A binder for this DUF6935 domain-containing protein, from an Erysipelotrichia bacterium, must fit a surface where aromatic rings lie among acidic, basic and amide side chains. Covering a ring can be favorable, but covering a polar group strips away water that the binder must then replace. All structures and binding changes here are computed from modelled interfaces, and none is measured.

The target sequence is MEKTFTYEKIPQNVEELKALSNLHDEYEVASLVVLVLAAYEHNVEEMINMYDYLNGPSEVSRYQRQFIDDRLKGKEYVARSYFNGTSPENNYTPEIPYSITVRDNPYSYDQEGYVTLFITSSGADSDRKVQLRKKGDQYFLWECYLWPDIRIPVKDDPWA

The starting binder, a 64-residue minibinder, is QDFASFTSERALFQFHERLAEEGDVEAGERALQQVGDALRASGSPFSDEEVDILIEFMLRMLRQ

This is the structural model for those sequences.
């Protein structure tokens, strides 16, 4: 199964993020992880606040904050690569409204209380994933695996 | 401790925090390499690429 979500803008803070979803649909929550990562290049502190909101009861530690910086600072295209219509050739520049497609596989629900969903990066040969954890009727980010190497934009590649 | 039991970023970063507090950089580096090897060898939720970026990051932080 796959679902596509469209958003008119990248949320600028937790209140705008809350307005986009009640966190009941795990596919929608997975798509929000992409939106929140994409907010890094606009406002790092608000991105961290929104990422912490998606984590729910789990805290974003100092080391997790440093890891996010290590993966995204100077590499903001990594987040953009998960939007439909992006490629290394267009500097991973999505059209507005932003569009994100989320997929499952036969194993997505194998662990009780968790779900693993997949998102295609236009800069990778294989889908990347997020794991969500259910609390009541809501889903929260448990583990984010959207960080692995994404091909650099053509404009930055000296061998392109 | 069973190194393959680190099945989340939170668990890994808590372990790294403890290694940093102990202050023995060489022992900490060996422990992190053993964790990486165990996670790649087991059926962990991390892909090899994810293990590589996590271990590389934690080694860099340990050395500073």
């Amino acid at each position: 199964m796959e679902k596509t979500f469209t958003y008119e803008k990248i949320p600028q803070n937790v209140e705008e993020l809350k307005a986009l979803s009640n966190l009941h649909d795990e596919y929608e929550v997975a798509s929000l992880v992409v939106l929140v990562l994409a907010a890094y290049e606009h406002n790092v502190e608000e991105m961290i606040n929104m990422y912490d909101y998606l984590n729910g009861p789990s805290e974003v530690s100092r080391y997790q904050r440093q890891f996010i910086d290590d993966r995204l600072k100077g590499k903001e295209y990594v987040a953009r690569s998960y939007f439909n219509g992006t490629s290394p050739e267009n500097n991973y520049t999505p059209e507005i409204p932003y569009s994100i497609t989320v997929r499952d596989n036969p194993y997505s629900y194998d662990q009780e209380g968790y779900v693993t969903l997949f998102i295609t990066s236009s800069g990778a040969d294989s889908d990347r994933k997020v794991q969500l954890r259910k609390k009541g009727d809501q889903y929260f980010l448990w583990e984010c695996y959207l960080w692995p190497d994404i091909r650099i934009p053509v404009k930055d590649d000296p061998w392109a | 401790q069973d190194f393959a039991s680190f099945t989340s970023e939170r668990a890994l970063f808590q372990f790294h925090e403890r290694l940093a507090e102990e202050g023995d950089v060489e022992a900490g580096e060996r422990a992190l390499q053993q964790v990486g090897d165990a996670l790649r060898a087991s059926g962990s939720p991390f892909s090899d690429e994810e293990v590589d970026i996590l271990i590389e990051f934690m080694l860099r932080m340990l050395r500073q």

Every edit is made to the binder and compared with the template, the best design so far. The first template is the starting binder, which the model cannot place on the target with confidence.

In trial 1, the predicted effect of Glu50Arg is a decrease in binding. The edit reverses a charge in helix 3 and lengthens the side chain. Neither version docks reliably, so contacts cannot explain the loss.

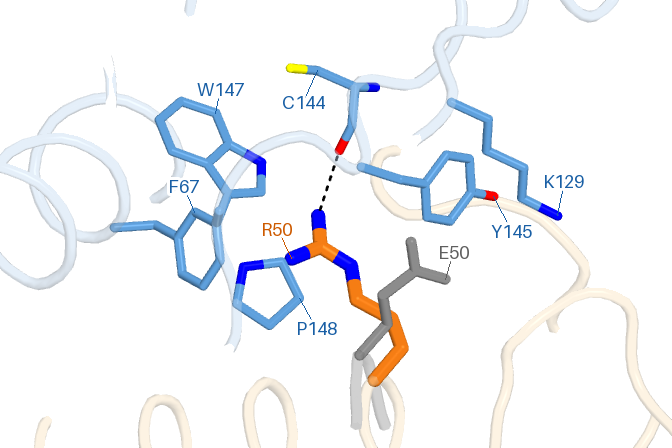
Glu50Arg near the target's Lys129, Tyr145 and Trp147, with the old side chain gray, the new one orange and target residues blue. Each close-up shows one of several predicted models, with close polar atoms joined by dashes; a bond that most other predictions lack is treated as absent in the text.

If the binder undergoes Leu54Phe in trial 2, its complex is predicted to form about as readily. An aromatic ring replaces an aliphatic side chain in helix 3, but the binder's placement stays uncertain and the edit is set aside.

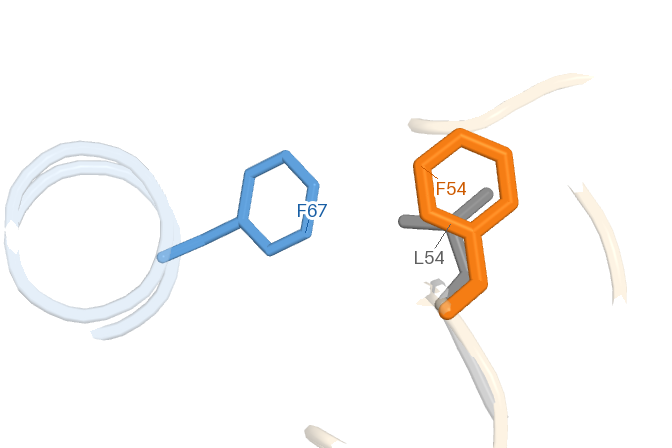
Leu54Phe near the target's Phe67.

If we introduce Arg60His in trial 3, we see looser predicted binding. Histidine is shorter than arginine and mostly uncharged, but without a dependable pose we cannot tie this helix 3 edit to any lost interaction.

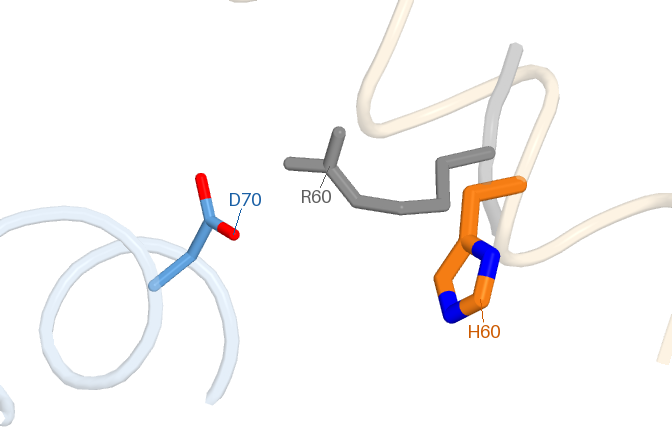
Arg60His near the target's Asp70.

For Arg10Ser/Pro45Leu, trial 4, the computed change in binding is negligible. Helix 1 loses a positive charge and a loop loses a rigid proline, yet the binder still finds no settled position. The template stands.

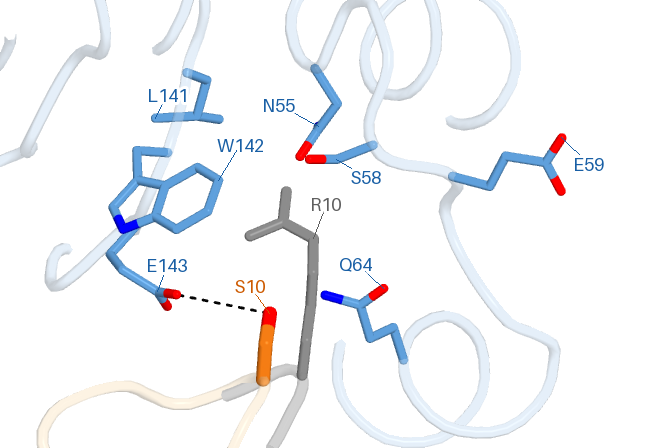
Arg10Ser near the target's Glu59, Trp142 and Glu143.

With Glu50Asp in trial 5, the complex is predicted to form far more readily. The charge is unchanged and the side chain is one methylene shorter, but the binder now docks convincingly, with Asp50 against the target's Tyr145. Since the longer arginine also fared worse, a plausible inference is that this position has little room. This variant becomes the template.

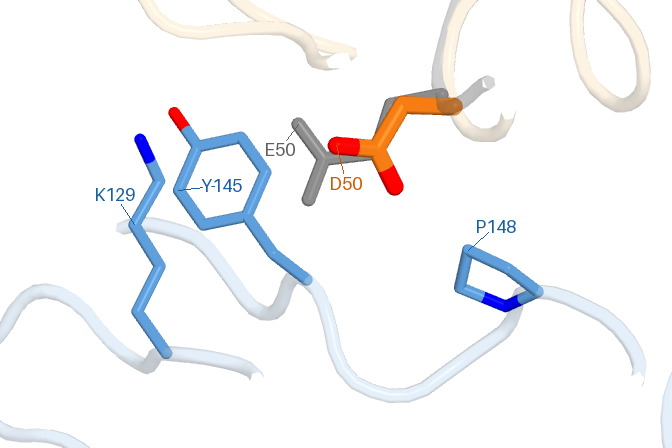
Glu50Asp near the target's Lys129, Tyr145 and Pro148.

Introducing Glu9Val in trial 6 leaves predicted binding steady. In helix 1, Glu9 makes a backbone hydrogen bond to the target's Glu143, holds its negative charge close to that same residue, and hydrogen-bonds to the target's Trp147. Valine keeps the backbone bond and rests against Glu143. Relief of repulsion may be offset by the lost bond to Trp147, and the edit is not kept.

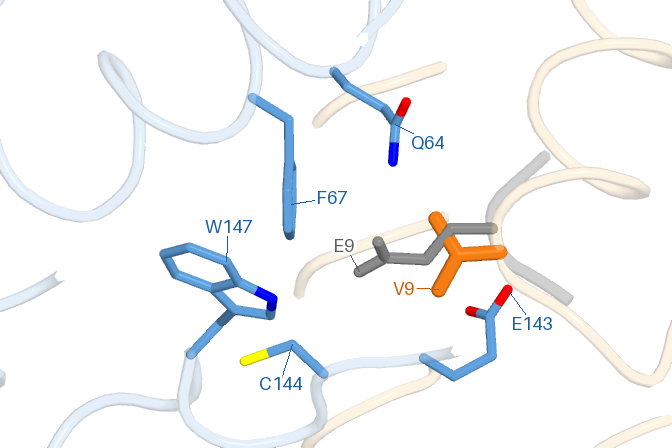
Glu9Val near the target's Glu143 and Trp147.

The modelled result of Glu49Lys, trial 7, is a large decrease in binding. Glu49 in helix 3 lies against the target's Pro148. Lysine preserves that contact and adds a salt bridge to the target's Asp149, so the contacts do not account for the loss. An exposed salt bridge competes with water, and its appearance alone is no guarantee of a gain.

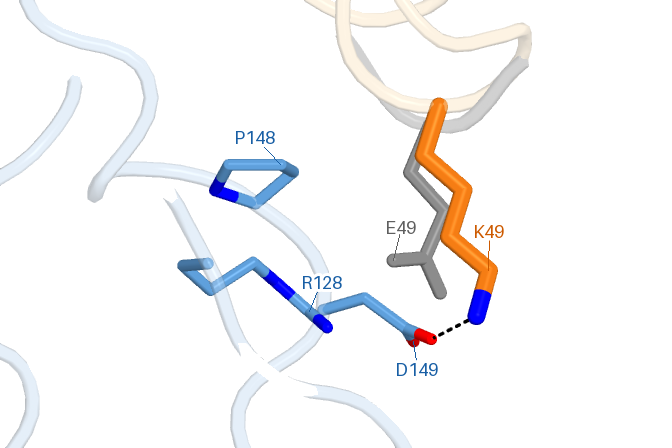
Glu49Lys near the target's Arg128, Pro148 and Asp149.

If the binder undergoes Asp50Trp in trial 8, the complex is expected to form far less readily. The aspartate that touched the target's Tyr145 gives way to a bulky indole, and the docking becomes unreliable again. Aspartate outperforms glutamate, arginine and tryptophan here, which supports the idea of a confined space.

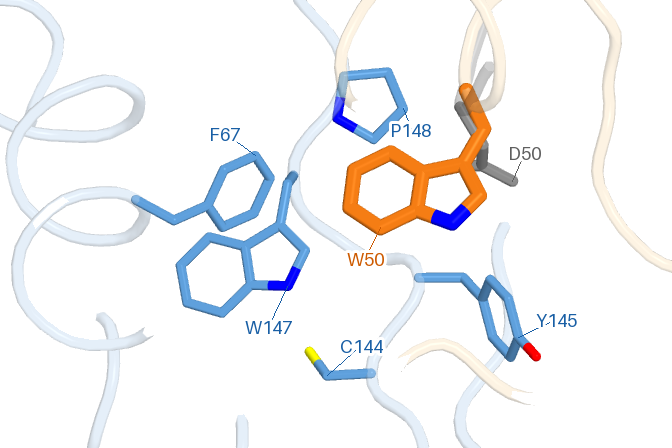
Asp50Trp near the target's Tyr145, Trp147 and Pro148.

If we introduce Phe57Gly/Arg60Glu in trial 9, we see much looser predicted binding. In the template's helix 3, Phe57 covers the target's Gln66, Phe67 and Asp70, while Arg60 forms a salt bridge with Asp70. The variant has no trustworthy pose. Glycine removes the ring and tends to destabilize helices, and glutamate would bring like charges together, but the trial cannot apportion the loss.

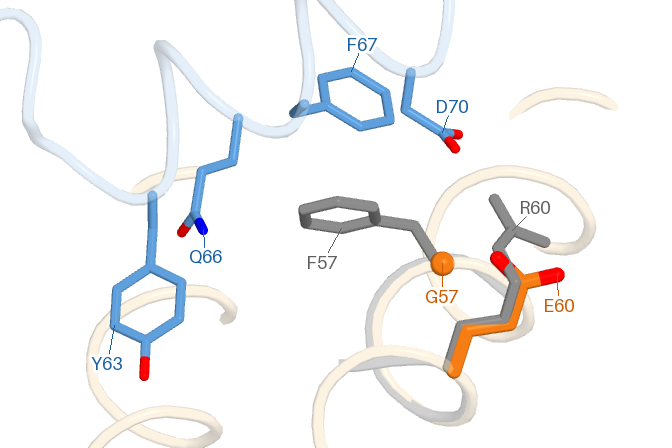
Phe57Gly/Arg60Glu laid onto the template's pose, near the target's Tyr63, Gln66, Phe67 and Asp70.

In trial 10, His16Phe/Pro45Met brings a computed increase in binding. In helix 1, phenylalanine meets the target's Tyr63 as histidine did, but with a less polar ring. In the loop, Met45 retains proline's backbone hydrogen bond to the target's Lys129 and lays its flexible side chain across the target's Thr116, Lys129, Gln131 and Tyr145. Meanwhile the binder's Arg10 trades its salt bridge with the target's Glu143 for a backbone hydrogen bond. Better nonpolar packing at either edited position could explain the gain, and both edits enter the template.

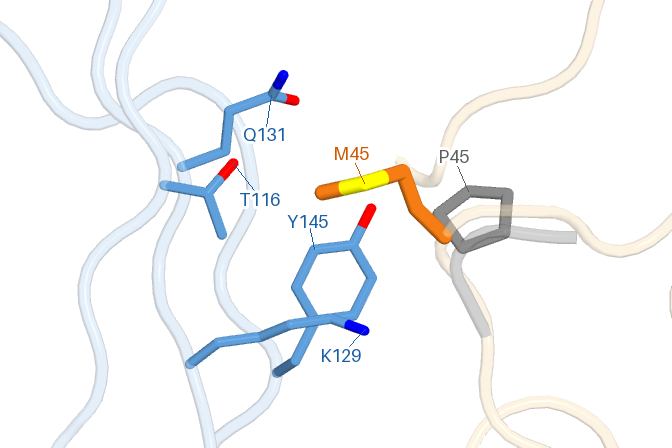
Pro45Met near the target's Thr116, Lys129, Gln131 and Tyr145.

With Glu9Gln in trial 11, the complex is predicted to form more readily. Glutamine keeps the backbone bond to the target's Glu143 without the neighboring like charge. It also hydrogen-bonds to the backbone of the target's Cys144 and contacts its Tyr145, while the binder's Arg10 regains its salt bridge with Glu143. Valine removed the charge to no benefit on the earlier template, so the advantage probably lies in being neutral while still able to hydrogen-bond. Gln9 is carried forward.

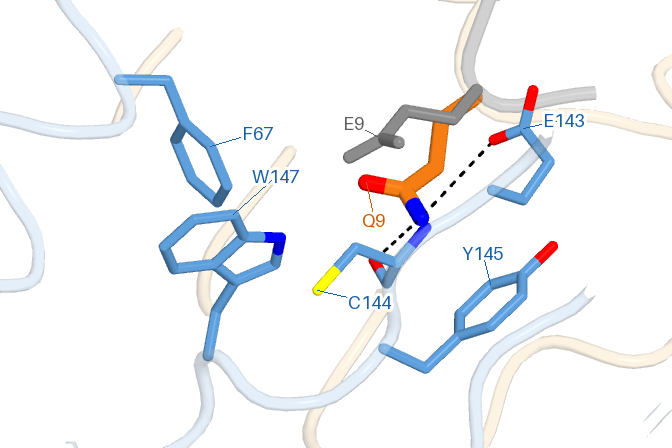
Glu9Gln near the target's Glu143, Cys144 and Tyr145.

Introducing Glu17Ala/Arg60Ile in trial 12 gives essentially steady predicted binding. Ala17 in helix 1 still touches the target's Tyr63, as glutamate did, whereas Ile60 gives up the salt bridge to the target's Asp70 and makes no lasting contact. That bridge may be dispensable, or the alanine may compensate for it. Neither edit is kept.

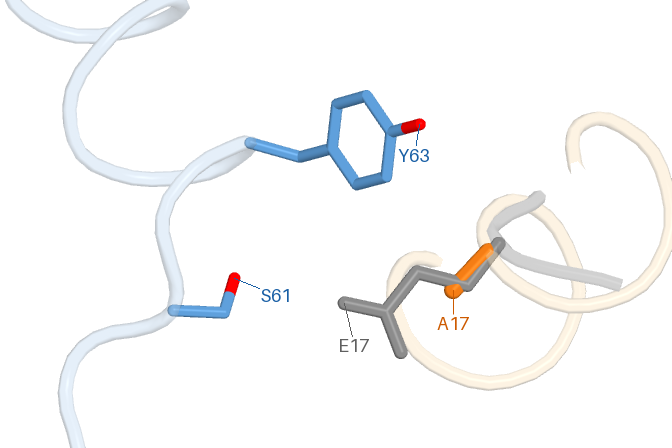
Glu17Ala near the target's Ser61 and Tyr63.

For Phe13Asn, trial 13, the model predicts a large decrease in binding. From helix 1, Phe13 spans the target's Tyr63, Gln64 and Phe67, but the small, polar asparagine reaches only Tyr63. The change also spreads. The binder's Phe57 now meets Tyr63, its Glu17 leaves that ring, and its Met45 loses touch with the target's Lys129 and Gln131. Phe13 therefore seems both to fill an aromatic patch and to seat the rest of the binder.

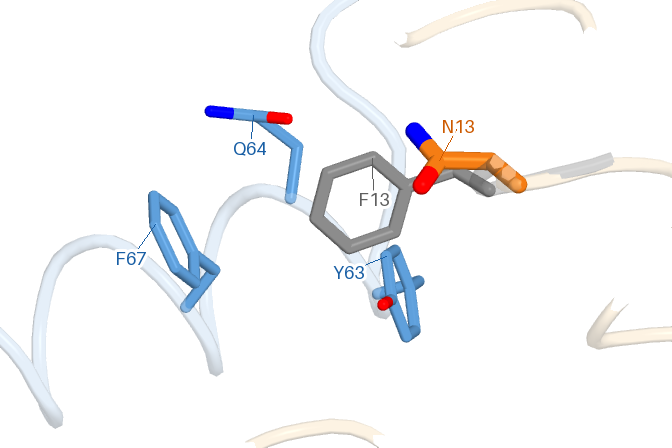
Phe13Asn near the target's Tyr63, Gln64 and Phe67.

If the binder undergoes Ala38Val in trial 14, the complex is expected to form about as readily. Neither side chain at this helix 2 position engages the target consistently, so the added bulk has nothing there to cover. The template is unchanged.

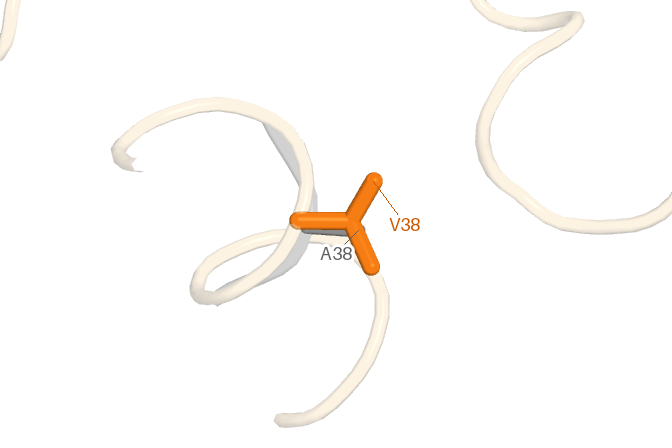
Ala38Val, with no target residue close enough to be drawn.

If we introduce Phe6Ile/Ala20Val/Gly43Pro in trial 15, we see tighter predicted binding. Ala20 in helix 1 only grazes the target's Tyr63, whereas the larger valine sits against the ring. Loop positions 6 and 43 make no persistent target contact before or after, although proline could stiffen its loop. Val20 offers the most visible explanation, but it is not tested alone, and all three edits join the template.

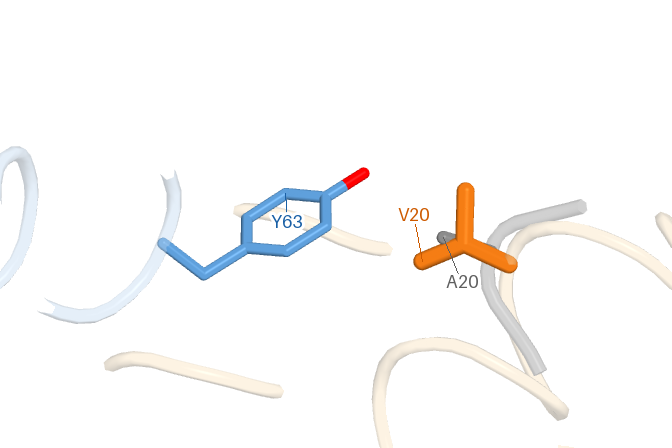
Ala20Val near the target's Tyr63.

The computed effect of Ser8Thr/Val35Ala/Glu56Asp, trial 16, is little or no change in binding. In a loop, Ser8 brushes the target's Glu143 and Tyr145, and threonine settles against Glu143. The binder's Gln9 swaps its hydrogen bond to the backbone of the target's Cys144 for one from its own backbone to Tyr145. Positions 35 and 56, in helices 2 and 3, hold no steady contact either way. This looks like an even exchange, and the edits are dropped.

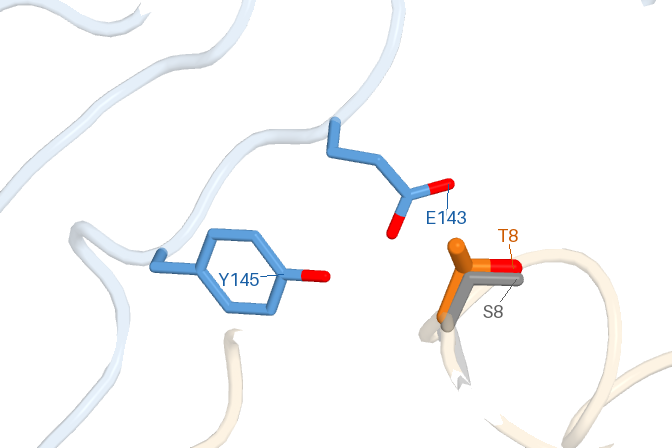
Ser8Thr near the target's Glu143 and Tyr145.

With Ala11Asp in trial 17, the complex is predicted to form about as readily as the template's. This helix 1 position has no sustained target contact with either residue, so the new charge probably stays in water. The binder's Ser8 comes to rest against the target's Glu143 with no evident benefit, and the edit is not retained.

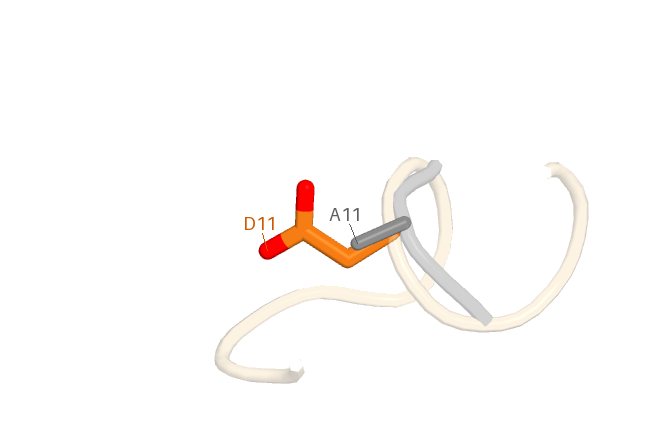
Ala11Asp, with no target residue close enough to be drawn.

The best design overall is the one from trial 15, carrying Phe6Ile/Glu9Gln/His16Phe/Ala20Val/Gly43Pro/Pro45Met/Glu50Asp. It has a confidently modelled interface and is predicted to bind far better than the starting binder.

Its sequence is QDFASITSQRALFQFFERLVEEGDVEAGERALQQVGDALRASPSMFSDEDVDILIEFMLRMLRQ

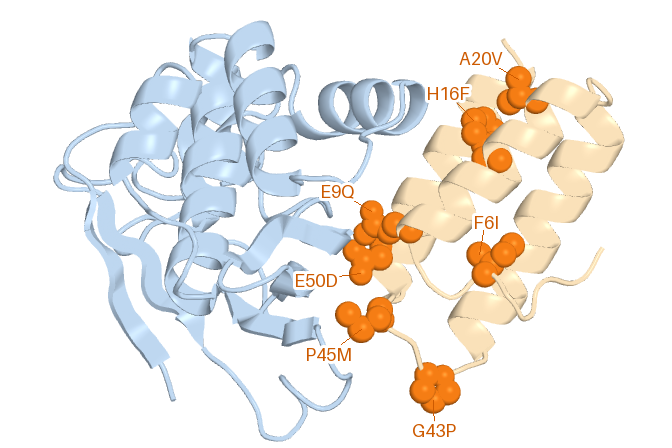
The final complex, with the target pale blue, the binder pale orange and side chains that differ from the start shown as orange spheres.

The predictions favor a binder that covers this target's aromatic residues with well-fitted, largely nonpolar side chains. In helix 1, position 13 calls for a large hydrophobic group such as phenylalanine across the target's Tyr63 and Phe67, with the binder's Phe16 and Val20 adding cover on Tyr63. From helix 3, Ile53, Leu54 and Phe57 converge on the target's Phe67. The binder's loop residues Met45 and Phe46 lie against the target's Tyr145, where the short Asp50 also fits.

Around the target's Glu143, the model favors a neutral amide at binder position 9. Beside it, the binder's Arg10 supplies a salt bridge and hydrogen bonds to the target's backbone. The binder's Arg60 pairs with the target's Asp70, though its necessity is unproven. The changes to avoid are a long or bulky side chain at position 50, a small polar one at 13, lysine at 49, and glycine at 57 combined with glutamate at 60.